# A nanobody against a Streptococcus DNA-binding protein

Target, a Streptococcus DNA-binding protein or one domain of it: MQRLEVYKNYQHLYDLRMAILLNLSTIYLYNQDRNMCKQICYTLLEDAKNKKSYDRLAICYVRIGICTDDSKLIQKGFSLLELTDETSMLAHLKKEVETYHQPKEI

Starting nanobody: QVQLQESGGGLVQAGGSLRLSCAVSGITVSDAINYWYRQAPGKQRELVAIIIGNDNAKYADSAKGRFTISRDNTKNTVYLQMDNLKPEDTAVYYCNATNRPDDYWGQGTQVTVSS

Here is the predicted structure of the unmutated complex.
């Protein structure tokens, strides 16, 4: 019984850590730190696989795609949100792509 | 070296069934997220089905209730069972597997549904 309570507490702390990492990945994206955003998104991607979360998976695909200039990965994330009918999230991530994936040619 | 090989396509009459197989080598399917896409002539490739693990699947609206994605981890193989086929299902079907950050594609198998 006490071992089960400790396991439940670790799971709660792990999930809190993932929520914090999601917020950090947003901050690093907005600050244009693509390397840090990408690294955090790979951690979140593994958690999305373990939790079978299609929304989190799509967020990770789009943000990694922005951070690596991979348009195919961005489209993979959009396709997931279309398939799961997540129109609000799709609109949000499309705005992220417009803002943070625009090539800056000098 | 990773290879994905689709099989099981062919010509079938409307209302019929086909089972597509995607034999995977070089990676373990249970470590990957598995997808089926299709591309009809003159159209963009579209996502048809996705599975994470053995029992968490999602489908495009055009496939719901008729198609079932599954996998057999002991055979390292991904399947698409397609029932009640319609002429609109005519396309090249592609299996796809992702295992961060890698993205692997098969060469495709033709499915043709005649009325």
């Amino acid at each position: 019984m006490q071992r089960l309570e400790v396991y439940k507490n670790y799971q709660h702390l792990y999930d809190l850590r993932m929520a914090i990492l999601l917020n950090l990945s947003t901050i690093y994206l907005y600050n244009q730190d693509r390397n840090m955003c990408k690294q955090i998104c790979y951690t979140l991607l593994e958690d999305a696989k373990n939790k079978k979360s299609y929304d989190r998976l799509a967020i990770c695909y789009v943000r990694i795609g922005i951070c690596t200039d991979d348009s195919k990965l961005i489209q993979k994330g959009f396709s997931l949100l279309e398939l799961t009918d997540e129109t609000s999230m799709l609109a949000h991530l499309k705005k992220e792509v417009e803002t943070y994936h625009q090539p800056k040619e000098i | 070296q990773v290879q994905l090989q689709e099989s099981g396509g062919g010509l079938v009459q409307a209302g019929g069934s086909l089972r597509l197989s995607c034999a995977v080598s070089g990676i373990t399917v249970s470590d990957a997220i598995n997808y089926w896409y299709r591309q009809a002539p003159g159209k963009q490739r579209e996502l048809v089905a996705i599975i994470i693990g053995n029992d968490n699947a999602k489908y495009a609206d055009s496939a719901k209730g008729r198609f079932t994605i599954s996998r057999d981890n002991t055979k390292n193989t991904v399947y698409l069972q397609m029932d009640n086929l319609k002429p609109e299902d005519t396309a090249v079907y592609y299996c796809n597997a992702t295992n961060r950050p890698d993205d692997y594609w098969g060469q495709g198998t033709q499915v043709t549904v005649s009325s």

The site is mostly helical. The target's Y42, Y54, Y61, L57, L80 and L83 offer aromatic and aliphatic surface, interspersed with the charges of E46, K49, K52 and K76. The nanobody meets it with all three CDRs and some framework.

All structures and binding effects here are computed, and none has been measured. Numbering is sequential along each chain, without an antibody scheme. Every replacement is in the binder, and each round is compared with the reference, the best design so far, which is initially the starting nanobody.

## CDR1 and its neighbours

Round 1 makes Y35->K in CDR1, and computed binding drops sharply. The tyrosine hydrogen-bonds to the target's Y61 and lies against its K76, whereas the lysine variant has no reliable pose. Losing the ring and placing a positive charge beside K76 could both contribute.

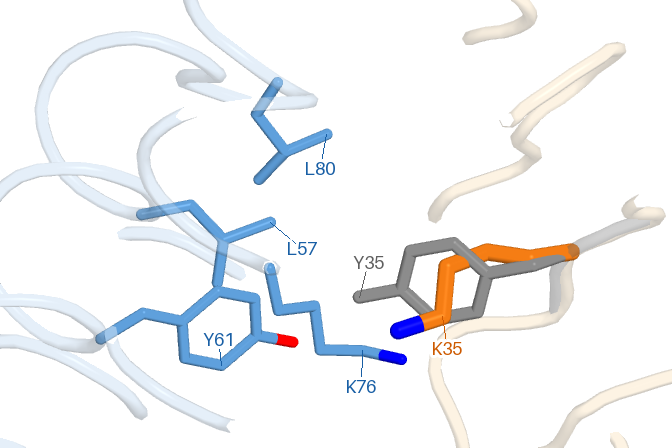
Y35->K laid onto the reference pose near target L57, Y61, K76 and L80, with the old side chain gray, the new one orange and target residues blue. Here and below, any dashes link polar atoms that lie close in one sampled model; the text follows the consensus of the predictions, so the two can differ.

In round 2, D31->Y ranks worse. The backbone of this CDR1 aspartate hydrogen-bonds to the target's K49, which tyrosine only grazes. A small acidic residue may hold the loop better beside that lysine.

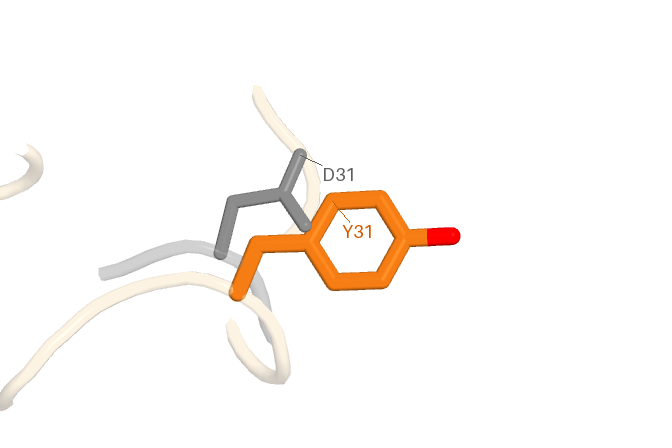
D31->Y, with no target residue close enough to be drawn.

Round 3 combines I33->L + I50->M, and predicted affinity falls steeply. I33 in CDR1 rests on the target's K49 and L57, and I50 in CDR2 on its Y54 and L80. The variant cannot be placed with confidence. Both new residues are hydrophobic but lack beta-branching, so shape may matter at one or both positions.

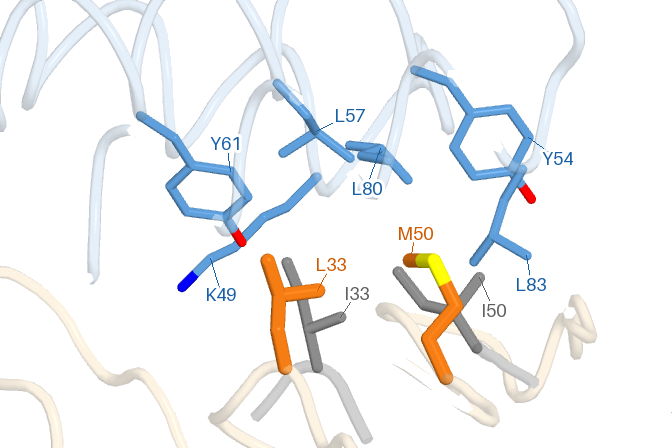
I33->L + I50->M among target K49, Y54, L57, Y61, L80 and L83.

With I33->S + Y35->M + N96->Y, round 4 ranks far worse. Together these remove the aliphatic side chain at 33, the ring at 35 and the CDR3 amide that hydrogen-bonds to the target's K76. No dependable pose emerges, and their effects cannot be separated.

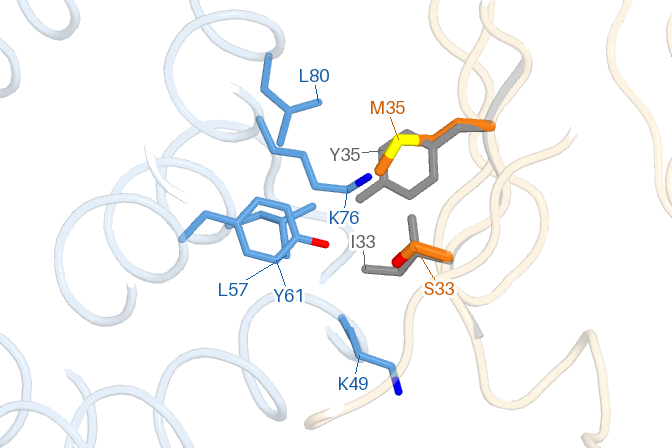
I33->S + Y35->M laid onto the reference pose near target K49, L57, Y61, K76 and L80.

Round 5, Y35->E + N56->Q + K58->G, is predicted to bind much more weakly. In the reference's CDR2, N56 hydrogen-bonds to the target's Y54, and K58 lies across its Y54, L83 and T84. Glutamate at 35 could in principle pair with the target's K76, but the combination strips away considerable packing surface and leaves the pose uncertain.

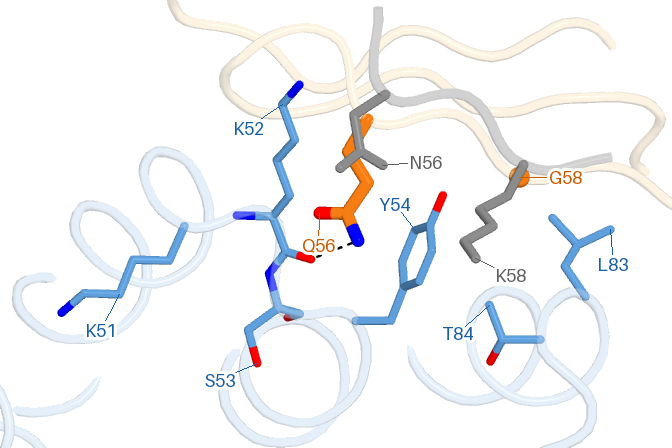
N56->Q + K58->G beside target K52, Y54, L83 and T84.

## CDR2 along the target's K52 and Y54

Round 6 makes N56->S, and computed binding goes up. Serine gives up asparagine's packing against the target's Y54 but keeps the hydrogen bonds to it and the contact with K52. The binder's neighbouring D55 gains a salt bridge to that lysine, perhaps because the shorter side chain lets the loop settle closer. This variant becomes the reference.

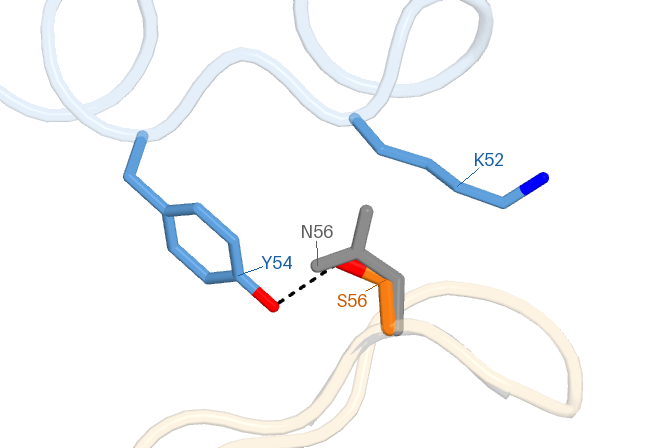
N56->S beside target K52 and Y54.

G53->I + Y59->R, in round 7, is predicted to diminish binding greatly. The original CDR2 residues only brush the target's K52 and L83, respectively, so lost contacts hardly explain why no convincing pose is found. The loop may need glycine's backbone freedom, or the tyrosine's support.

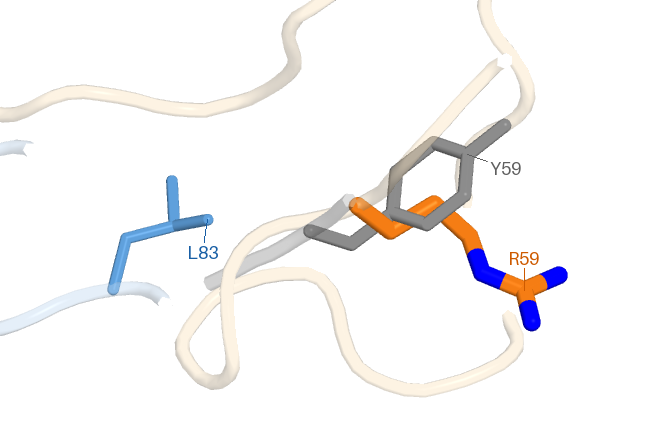
Y59->R laid onto the reference pose near target L83.

Round 8 tries S56->Y, which ranks far worse. Serine's fit against the target's K52 and Y54 gives way to an unresolved pose. Since serine also outranks asparagine, the position seems to favor a small polar side chain.

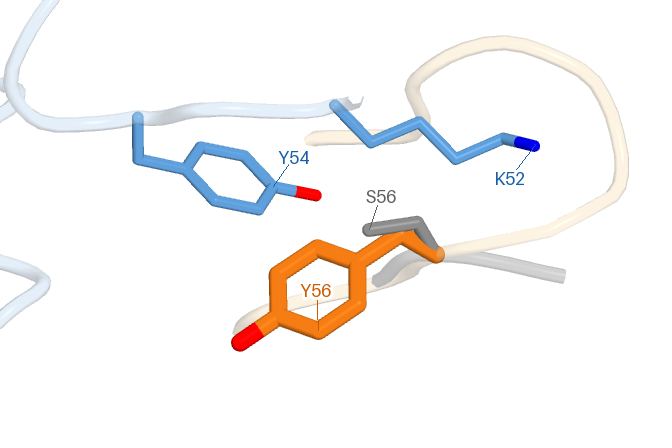
S56->Y laid onto the reference pose beside target K52 and Y54.

## CDR3 and the central patch

In round 9, T98->D + P101->R sends computed binding far down. Both CDR3 positions have only marginal contacts in the reference. Now D98 hydrogen-bonds to the target's Y61 and forms a salt bridge with its K76, while R101 lies against its Y42. However, the binder's Y37 and N99 lose their hydrogen bonds to target K76 and K49. Partly burying an aspartate may cost more than its pairing returns, though neither replacement is isolated.

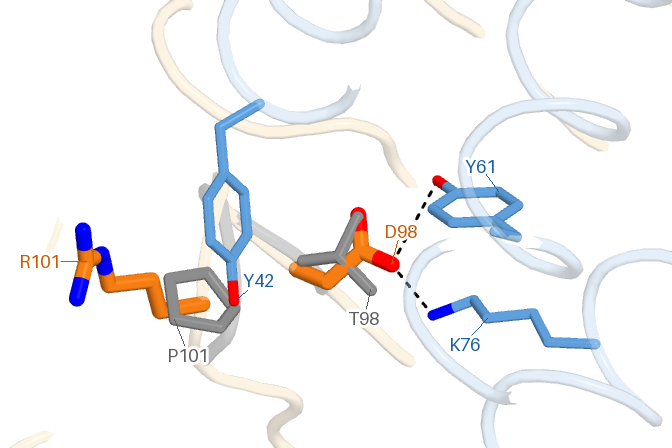
T98->D + P101->R near target Y42, Y61 and K76.

Round 10 pairs I50->V + T98->W, and predicted affinity rises. Where threonine scarcely reaches the target, tryptophan nestles against its L45, Y61, L73 and K76, a largely nonpolar surface suited to a broad ring. Valine keeps isoleucine's contacts with target Y54 and L80.

Elsewhere, the binder's Y35 and L47 now reach target L80, and its I52 gains a backbone hydrogen bond to target Y54, although N99 loses its bond to K49. The credit belongs to the pair, and both enter the reference.

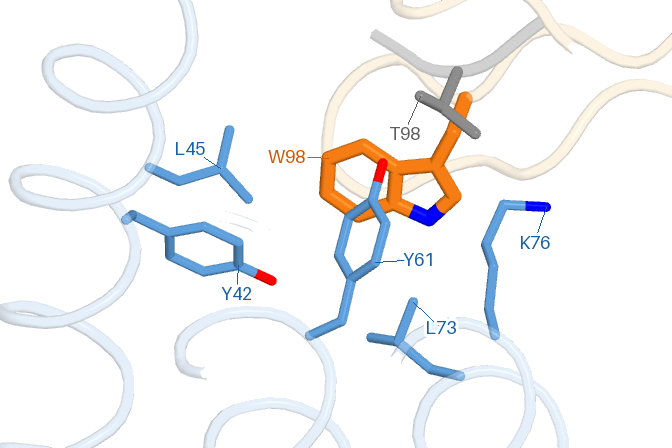
T98->W among target Y42, L45, Y61, L73 and K76.

Round 11, Y35->F + N54->D, leaves computed binding essentially unchanged. Phenylalanine cannot hydrogen-bond to the target's Y61 but still packs against Y61, K76 and L80, suggesting that the ring matters more than the hydroxyl. Position 54 in CDR2 makes no lasting contact in either form. Neither replacement is kept.

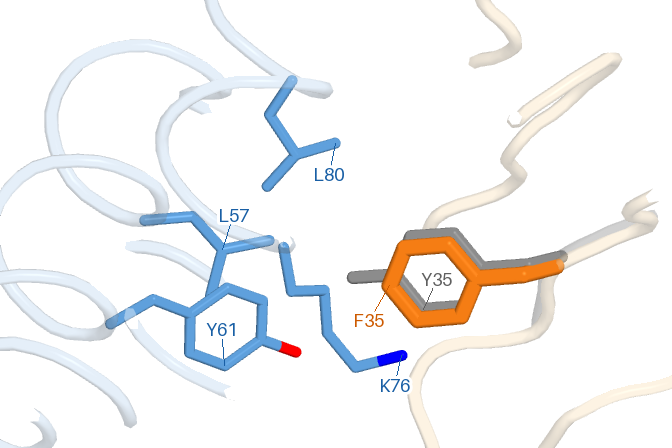
Y35->F among target L57, Y61, K76 and L80.

R100->S ranks about level with the reference in round 12 and is not carried forward. This CDR3 arginine, paired with the target's E46 in the starting design, now leans on its Y42, which serine barely reaches. The binder's P101 takes up that contact, perhaps compensating, while Y35 and W98 lose contact with target L80 and K76, respectively.

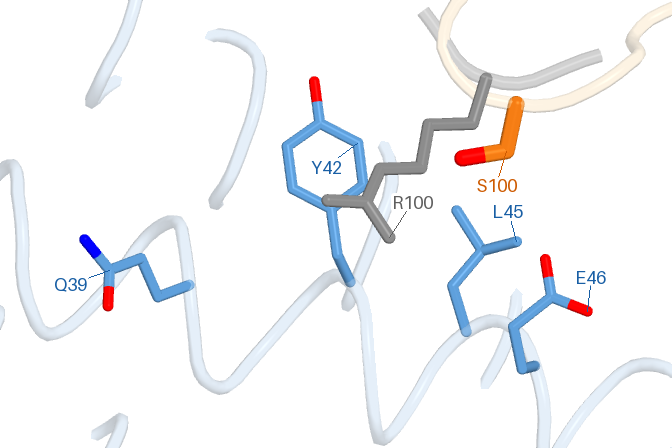
R100->S near target Q39, Y42, L45 and E46.

In round 13, N99->D leaves predicted affinity about where it was. Asparagine only skims the target's K49, and aspartate forms no steady pairing despite its charge. The binder's D55 loses its salt bridge to target K52, while its D61 no longer sits near the like charge of target D85. These shifts may cancel, and the reference stands.

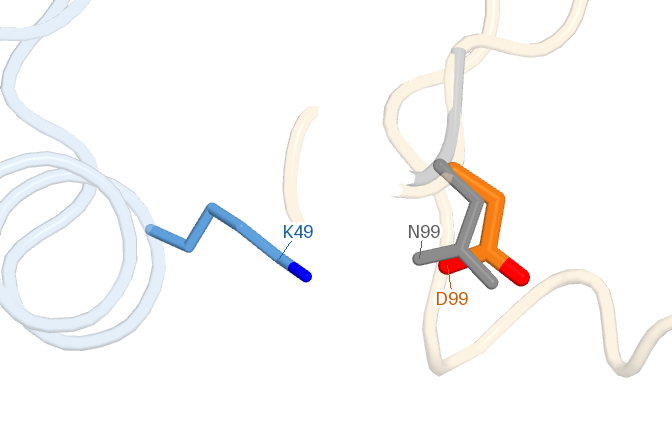
N99->D near target K49.

Round 14 makes V50->I + R100->G and is predicted to bind more weakly. Isoleucine still touches the target's Y54 and L80, but glycine nearly loses its Y42. The round 10 gains of binder Y35, L47 and I52 disappear, hinting that the smaller valine allows closer seating, although the glycine could also be responsible.

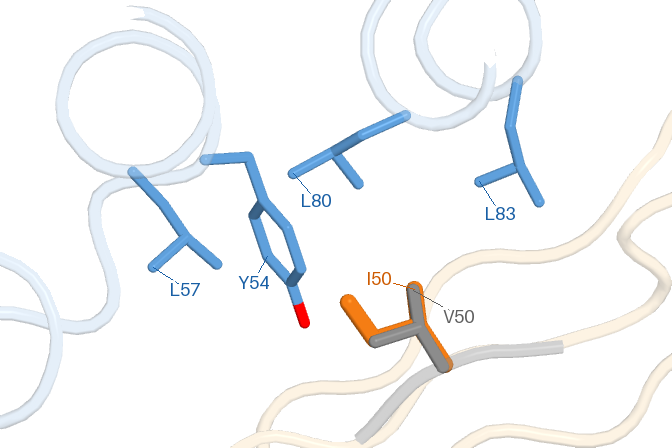
V50->I among target Y54, L57, L80 and L83.

With Y35->F + N54->D + R100->G in round 15, computed binding goes down a long way. F35 holds the target's Y61 and K76 but loses L80, D54 stays out of contact, and G100 only grazes target Y42 and L45. The binder's I52 loses its backbone hydrogen bond, and W98 slips off target K76.

The only difference from round 11 is R100->G, which implicates glycine in this background. Because serine is tolerated at 100, excess loop flexibility is a likelier cause than the missing charge.

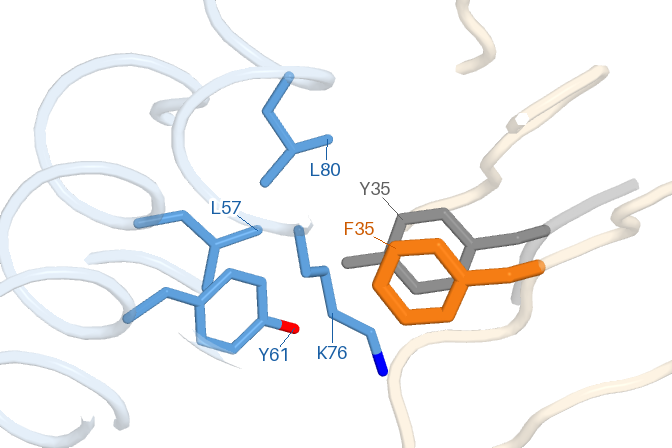
Y35->F, from the round 15 combination, near target L57, Y61, K76 and L80.

Round 16, Y35->F + N99->K + P101->R, is predicted to boost binding. F35 retains the packing against target Y61, K76 and L80 without the hydrogen bond, and K99 finds no steady partner. Where proline barely meets the target's Y42, arginine lies against the ring and hydrogen-bonds to its Q39. The binder's R100 leaves Y42, and W98 leaves K76.

The new contacts point to R101, although round 9 shows that it does not guarantee a gain. All three replacements join the reference.

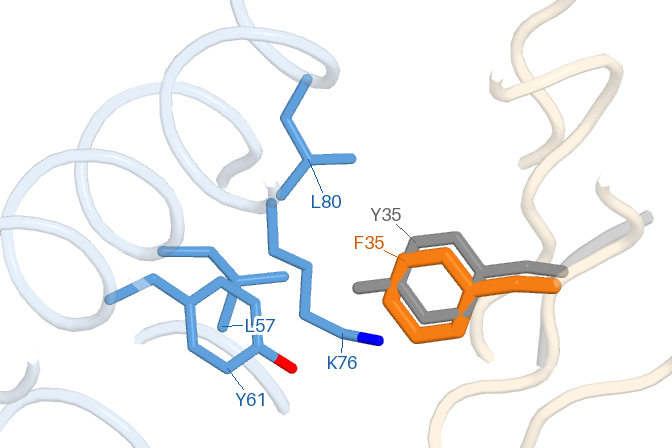
Y35->F, from the round 16 combination, near target L57, Y61, K76 and L80.

In round 17, R101->S makes predicted affinity fall sharply. Serine hydrogen-bonds to the target's Y42 but gives up arginine's packing there and its bond to Q39. The binder's R100 and W98 regain target Y42 and K76, yet F35 loses Y61, W98 loses L45, and I52 loses its backbone bond to Y54. This single replacement suggests that arginine's reach helps seat the wider interface, and R101 stays.

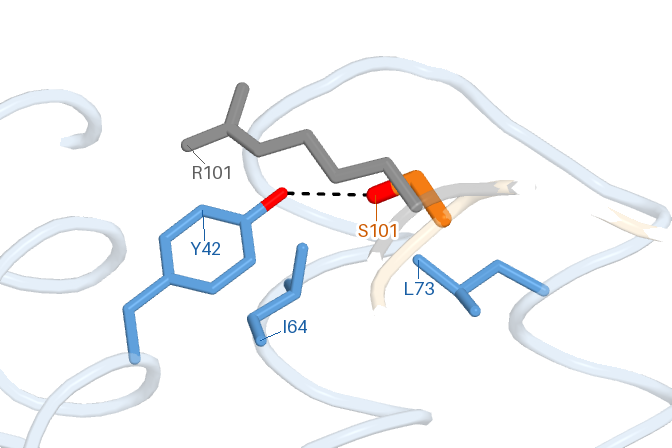
R101->S, with the old binder laid onto the new pose, near target Y42, I64 and L73.

## The whole interface

The best design is the round 16 reference, carrying Y35->F + I50->V + N56->S + T98->W + N99->K + P101->R. It ranks far better than the start, and its interface is predicted with confidence.

Final nanobody: QVQLQESGGGLVQAGGSLRLSCAVSGITVSDAINFWYRQAPGKQRELVAVIIGNDSAKYADSAKGRFTISRDNTKNTVYLQMDNLKPEDTAVYYCNAWKRRDDYWGQGTQVTVSS

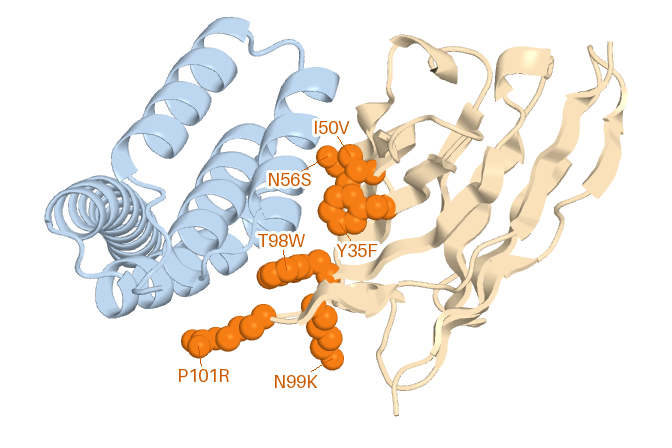
The final complex, with the target pale blue, the binder pale orange and side chains that differ from the start as orange spheres.

The predictions favor an aromatic centre, with F or Y at binder position 35 against the target's Y61, K76 and L80, and tryptophan at 98 against its L45, Y61 and L73. Aliphatic I33, L47, V50 and I52 extend the packing, as does the long chain of K58. At the edges, they favor a small polar residue at 56 beside target K52 and Y54, and arginine at 101 to reach target Q39 and Y42.

The best model also keeps polar partners for the target's lysines: the D31 backbone for K49, D55 for K52, and N96 and D103 for K76. Binder K64 pairs with target D85, despite the like charge of binder D61 nearby.

The predictions argue against lysine at 35, tyrosine at 31 or 56, glycine at 100 and serine at 101. Replacing I33 or G53, or putting aspartate at 98, also looks risky, though that evidence comes only from combinations.